Side-chain replacements in a minibinder against a cupin domain protein

A protein surface that mixes charged side chains, nonpolar groups and exposed backbone poses a problem of matching, because a binder must compensate for the water it displaces from each polar group while also fitting the shape of the site. Here that surface is formed by the strands and loops of an (S)-ureidoglycine aminohydrolase cupin domain-containing protein from Betaproteobacteria. All structures and binding outcomes described are computational predictions, not measurements.

The target sequence, which may be one domain of the protein, is: MGIRIIKQSEDLQGLEAQGPVGRPLGEPVAQMCGVDVALAGAGSNDCGIWECTPGRFRRQIDNAEVMHILSGACTFTPEGGEPLQIAAGDTLFFPSHTVGVWEISETLRKVYVVFALR

The starting binder, of 65 residues, is: VNYALTPEKVEGLIARAREHLAEAKNPIVRAYLEEALRLLDEFARRPSIEVERKINRVLRYANGG

Structure prediction before any mutation:
Amino acid sequence: MGIRIIKQSEDLQGLEAQGPVGRPLGEPVAQMCGVDVALAGAGSNDCGIWECTPGRFRRQIDNAEVMHILSGACTFTPEGGEPLQIAAGDTLFFPSHTVGVWEISETLRKVYVVFALR
Amino acid sequence: VNYALTPEKVEGLIARAREHLAEAKNPIVRAYLEEALRLLDEFARRPSIEVERKINRVLRYANGG
Repeated sequence: MGIRIIKQSEDLQGLEAQGPVGRPLGEPVAQMCGVDVALAGAGSNDCGIWECTPGRFRRQIDNAEVMHILSGACTFTPEGGEPLQIAAGDTLFFPSHTVGVWEISETLRKVYVVFALR
Repeated sequence: VNYALTPEKVEGLIARAREHLAEAKNPIVRAYLEEALRLLDEFARRPSIEVERKINRVLRYANGG
């Protein structure tokens, strides 16, 4: 399988609708879209482009995740912690079992790698 | 083609998804679990990398929020 290039990833059009976030906290209910990129040799790890409209929702995903923010703005408040301000250009390194609350204020797009659970 | 989802793993995921669905009250979570079960059944009949990735995505949305 060959090299995949997504040119100007923040400008990519036609992302597939992926539905509402699983654990919304009130209205509006954030909506997801994106594209998963299959990589030969990646095992159970996933990567791609993800976009999410404004809303507040819980993250209860157990996987470790690396995210690079292409556009938009949000906060992430880890459980028991202070809100972290996040904007375009930021790179996030979430260890496994990172639980908290996303609040997306401007439609957020990211490149991500989700690591398989051990 | 080398799938990460073996028949044994597929059966385990089906069992866990059914258990989670029996307990879940959130309709969004329930919808993701039902979609995961549909995709797992499809994968068992006709494996593909595309379906495997969709299963992983949908289970993340259902199991981890």

Each candidate is made from, and compared with, the working design, meaning the best design so far.

Predicted affinity following R57T, with the starting design as reference, is maintained. In binder helix 3, R57 lies against target Q18 and forms a salt bridge with target D36, whereas threonine only grazes target D36 and D46. The binder shifts, and new contacts, including a salt bridge from its R16 to target D62, may compensate. The replacement is not kept.

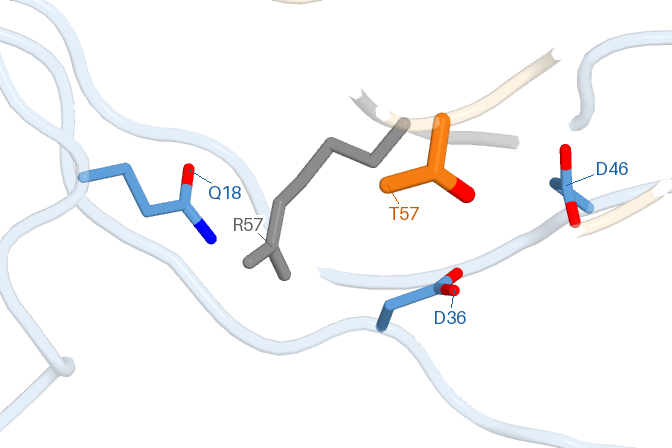
R57T is shown with target Q18, D36 and D46, with the old side chain in gray, the new one in orange and target residues in blue. Dashes in these pictures mark polar contacts in a single prediction; a bond that most other predictions lack is treated as absent in the text.

Provided I28R and Y32A are present, the binder's hold is expected to stay about the same. In helix 2, I28 rests on target P20, G22 and P24, and arginine instead meets G19 and P20. Alanine gives up the tyrosine's hydrogen bonds to the backbone of target Q18 and P20. The pose moves, trading other contacts as well, and neither replacement is retained.

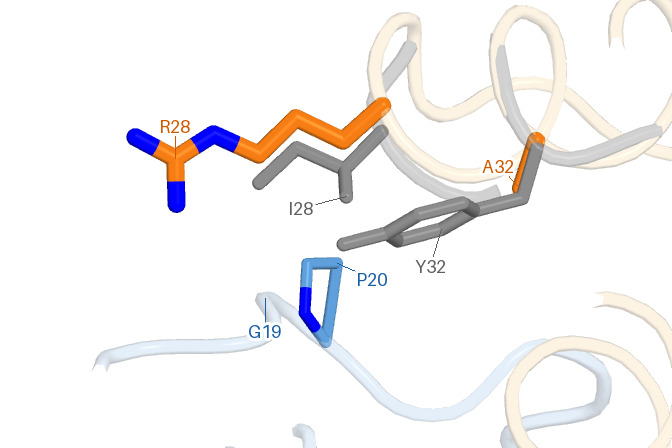
I28R and Y32A are shown with target G19 and P20, with the old binder laid onto the new pose.

There is reason to expect that R53T makes binding neither stronger nor weaker. This helix 3 arginine hydrogen bonds to the backbone of target G43 and pairs with target D46. Threonine instead sits against target D36, while binder I49 gains packing that may offset the loss. The working design is unchanged.

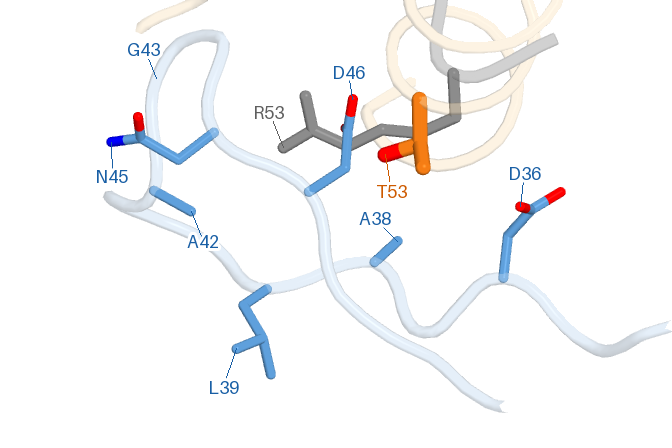
R53T is shown with target residues including D36, G43 and D46.

The A62L and G65N variant is predicted to bind about equally well. Binder position 62, in helix 3, stays at the margin of the interface, while the terminal N65 gains a backbone hydrogen bond to target R59. Elsewhere, contacts form with target S44 and D36 and lapse with Q18, G22 and P24. The candidate is set aside.

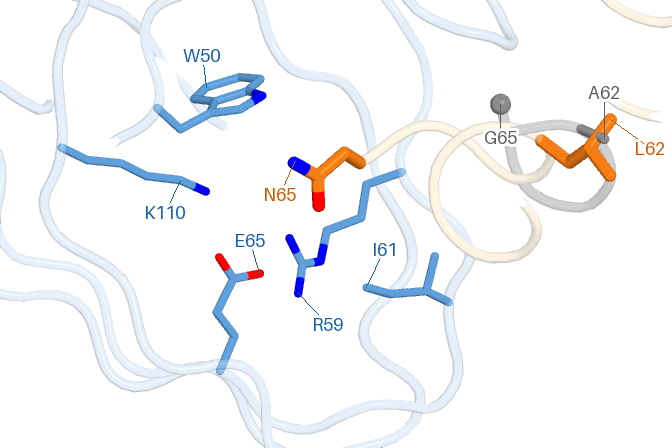
G65N and A62L are shown with target residues including W50, R59 and K110, with the old binder laid onto the new pose.

Following R53G, computed affinity stays level with that of the working design. Glycine loses the bonds to target G43 and D46, and binder I49 again finds new packing, here with target A38, L39 and A40. The arginine appears dispensable in this pose, although it stays in the working design.

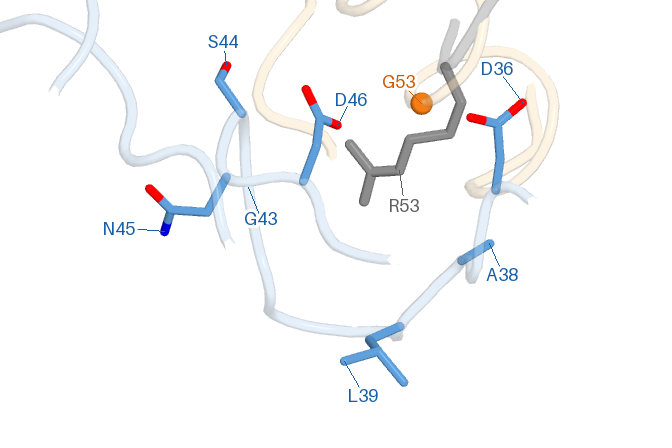
R53G is shown with target residues including A38, G43 and D46.

With Y61R present, the binder's modelled hold tightens. In helix 3, the tyrosine hydrogen bonds to target Q18 and lies against Q18 and M32. Arginine keeps the Q18 packing and adds a salt bridge to target D36, so positive charge plausibly suits this acidic spot. The binder also shifts, bringing its A4, R16 and H20 to target L117, D62 and G22, respectively, while its N26 and I28 lose contacts. This candidate becomes the working design.

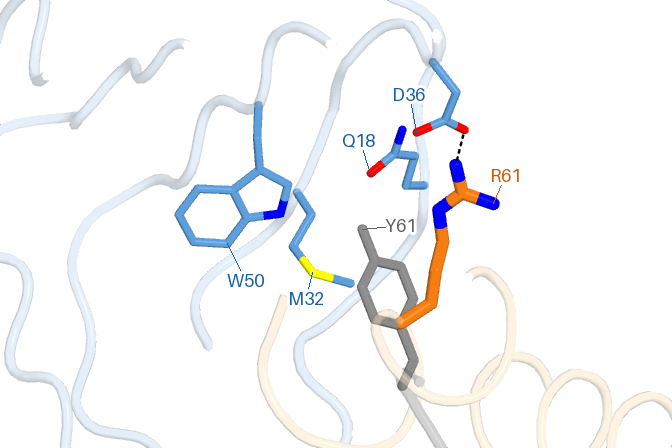
Y61R is shown with target Q18, M32, D36 and W50.

There is reason to expect that R61Q makes binding much weaker. Glutamine is shorter and neutral, and cannot form a salt bridge with target D36. No reliable pose emerges, so the importance of that bridge remains an inference. Binder R61 is retained.

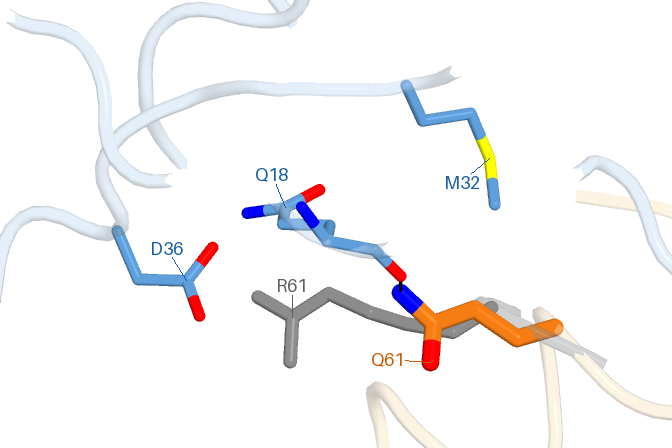
R61Q is shown with target Q18, M32 and D36.

The H20T and R53G variant is predicted to bind far worse. In helix 1, H20 lies against target G22 and R23 and hydrogen bonds to both, whereas threonine keeps only the bond to R23. Glycine gives up the packing of binder R53 against target S44. The earlier tolerance of R53G points toward H20T as the cause, but that was in a different pose. Neither is kept.

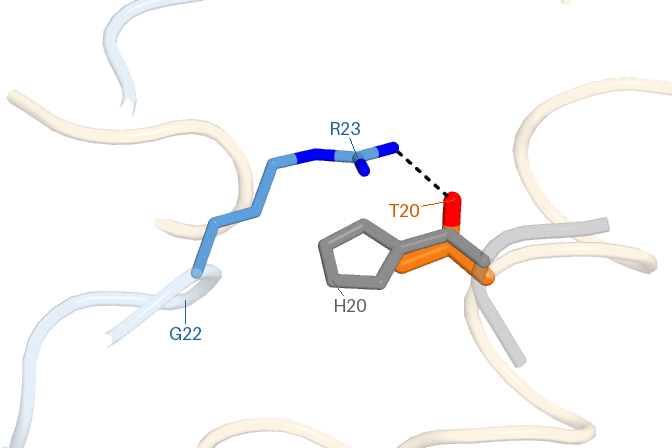
H20T is shown with target G22 and R23.

Modelled affinity following N56L is maintained. At this helix 3 position, asparagine and leucine alike only brush target S44 and N63, so the added nonpolar surface apparently finds little to cover. The working design keeps N56.

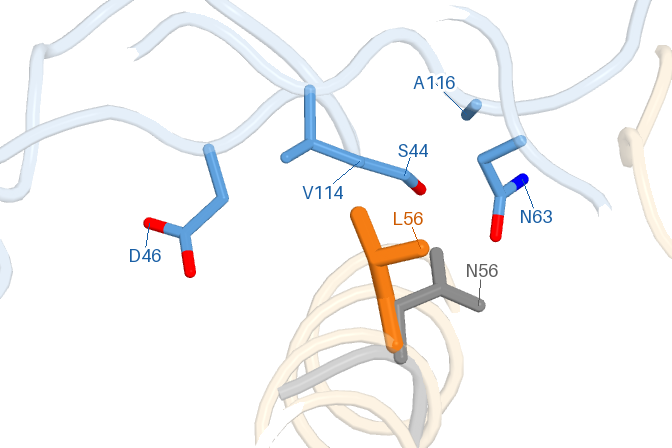
N56L is shown with target residues including S44, N63 and A116.

Provided Y32N is present, the binder's hold is predicted to tighten. The helix 2 tyrosine rests on target Q18 and hydrogen bonds to its backbone, while asparagine scarcely reaches it. Binder R53 gains packing with target A38, but the contacts do not readily explain the improvement. Y32N is carried forward.

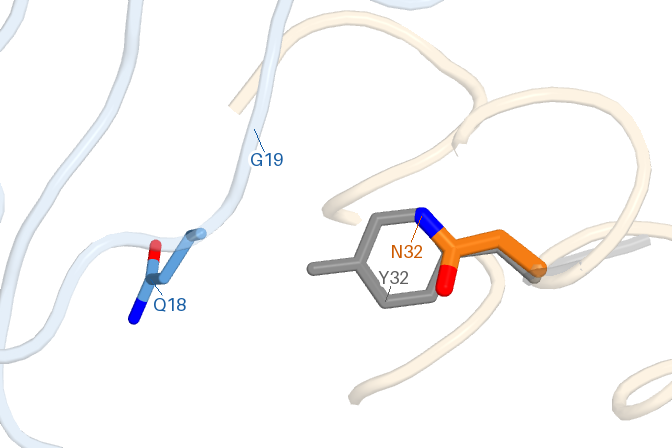
Y32N is shown with target Q18 and G19.

Together, R60H and N63D are expected to make binding stronger. Both lie in helix 3. Histidine gives up the arginine's salt bridges to target D36 and D46, but stays against Y112 and V114, reaches W50 and hydrogen bonds to E65. At binder position 63, aspartate turns a hydrogen bond with target R23 into a salt bridge and preserves the backbone bond to target Q60. A compact ring among aromatic neighbours and a matched charge could each contribute, and both enter the working design.

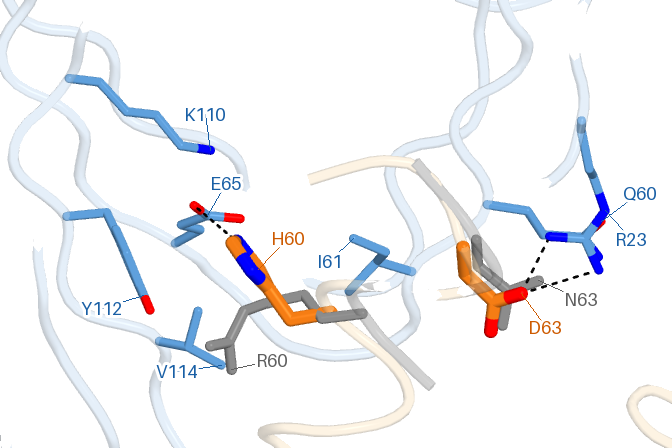
R60H and N63D are shown with target residues including R23, E65, Y112 and V114.

The N32F and D63N variant binds worse, according to the prediction. Phenylalanine gains contact with target M32, but the salt bridge from binder position 63 to target R23 reverts to a hydrogen bond, and binder H60 leaves target W50. Either the lost charge or the return of an aromatic ring at binder position 32 could be responsible. Both replacements are dropped.

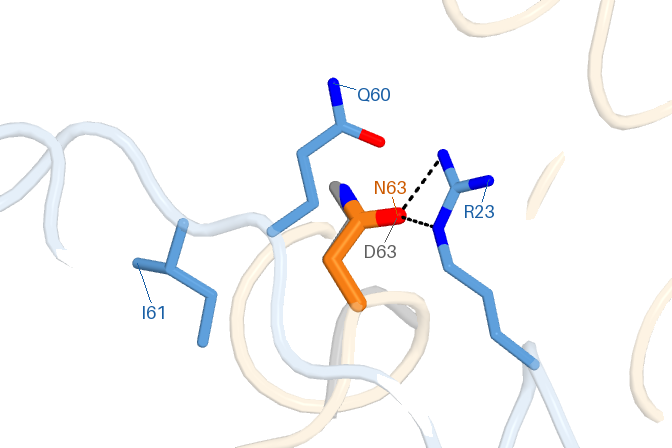
D63N is shown with target R23, Q60 and I61.

Predicted affinity following N56F and A62V, with the working design as reference, increases. Binder N56 now hydrogen bonds to target N63 and the backbone of target S44, and phenylalanine exchanges these bonds for packing against both residues and A116. Valine only skims target G22 and R23. The broad ring seems the likelier contributor, although its effect is not isolated, and both replacements are kept.

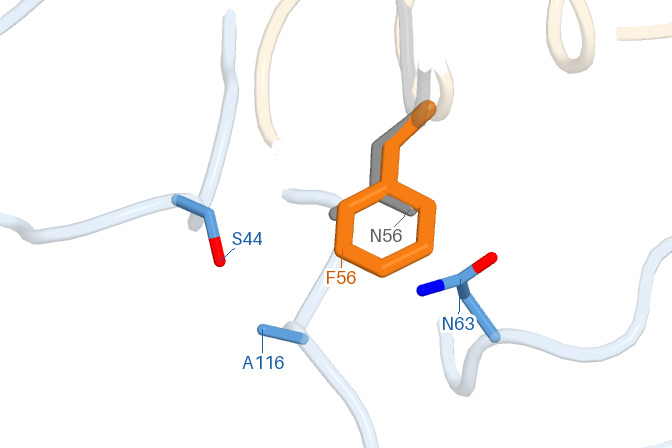
N56F is shown with target S44, N63 and A116.

With K9Y and F56T present, the binder's hold is expected to loosen. In helix 1, tyrosine gains a hydrogen bond to target D62 and packing with D62 and L117, where lysine makes little contact. Threonine meets target V114 but abandons the surface covered by the phenyl ring, and binder R16, I49 and G65 also lose contacts. This fits a useful role for F56 without excluding a cost from Y9. Neither replacement is adopted.

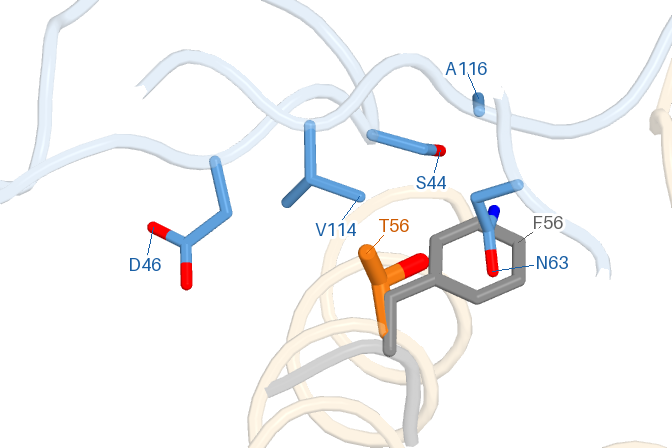
F56T is shown with target residues including S44, N63, V114 and A116.

There is reason to expect that R57K leaves binding neither stronger nor weaker. Lysine stays against target D36 but lacks the arginine's salt bridges to D36 and D46, suggesting that these bridges bring little net benefit. The working design keeps R57.

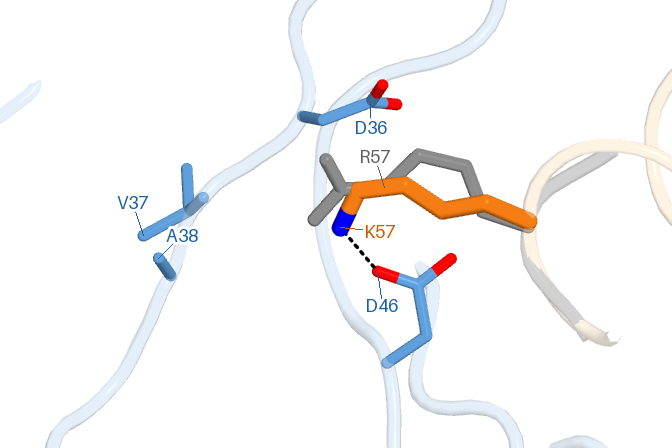
R57K is shown with target D36, V37, A38 and D46.

The A4S variant is predicted to bind about equally well. In the binder's N-terminal loop, serine preserves the packing with target A116 and L117 and adds a hydrogen bond to the L117 backbone. That bond may merely replace one to water, and alanine stays.

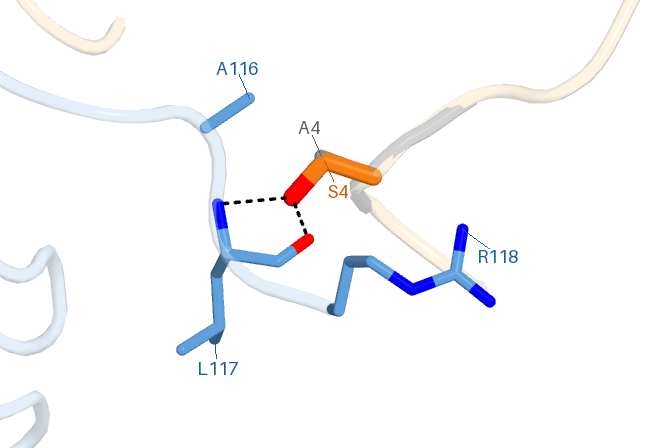
A4S is shown with target A116, L117 and R118.

Computed affinity following G64Y decreases sharply. In the binder's C-terminal loop, G64 makes a backbone hydrogen bond to target W102. Tyrosine lies against target W50 and K110 and hydrogen bonds to K110, but the W102 bond disappears, as does the backbone bond from binder G65 to K110. Glycine probably allows a close approach or backbone shape that tyrosine prevents, and it is retained.

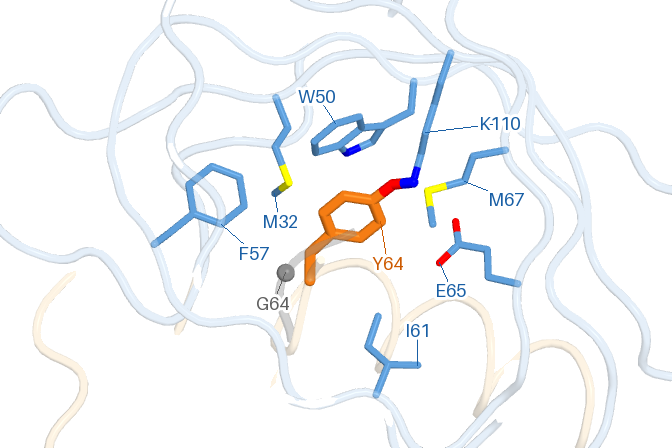
G64Y is shown with target residues including W50 and K110.

Provided A4Y and R16Q are present, the binder's modelled hold loosens. Tyrosine keeps contact with target A116 but loses L117. In helix 1, glutamine forfeits the arginine's salt bridge to target D62 and its packing with target Q60, while binder F56 also parts from A116. The two effects cannot be separated, and neither replacement is kept.

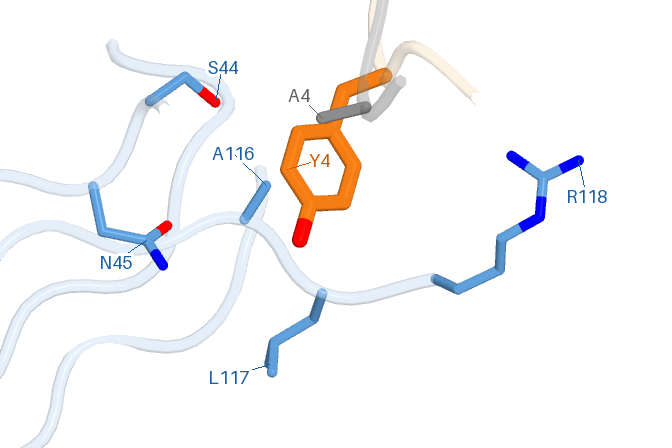
A4Y is shown with target residues including A116, L117 and R118.

The best design overall carries Y32N, N56F, R60H, Y61R, A62V and N63D. It is predicted to bind far better than the starting design, and its interface is modelled with confidence.

Its sequence is: VNYALTPEKVEGLIARAREHLAEAKNPIVRANLEEALRLLDEFARRPSIEVERKIFRVLHRVDGG

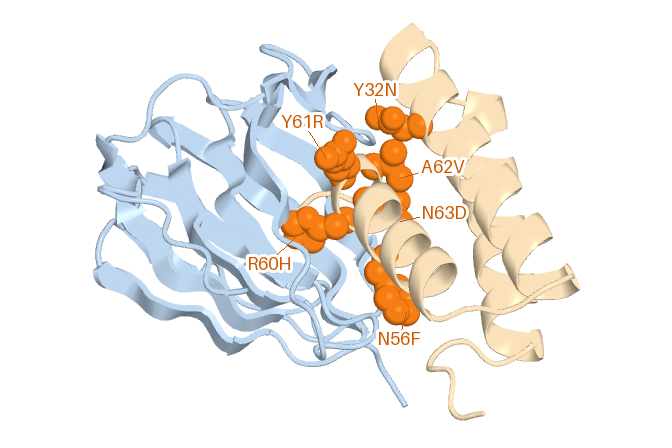
The whole final complex is shown with the target in pale blue, the binder in pale orange and the side chains that differ from the start as orange spheres.

The predictions favor an interface carried by binder helix 3 and the tail that follows it. They favor arginine at binder position 61 facing target D36, and a pairing of histidine at 60, against target W50, Y112 and V114, with aspartate at 63 facing target R23. An aromatic ring at binder position 56 appears to suit target S44, N63 and A116. Glycine at 64 seems to let the tail's backbone reach target W102 and K110. Helix 1 supports these contacts with histidine at 20, on target G22 and R23, and arginine at 16, opposite target D62. Asparagine is preferred to tyrosine at binder position 32, and a small residue suffices at 4. The preferences at binder positions 16, 20, 56, 60 and 63 rest on paired replacements and are less certain.

The clearest things to avoid in the binder are glutamine at 61, a bulky side chain at 64, and the joint loss of H20 and R53. Extra contacts alone are a poor guide, since neither the salt bridges at binder position 57 nor an added hydrogen bond at 4 appreciably changes predicted binding.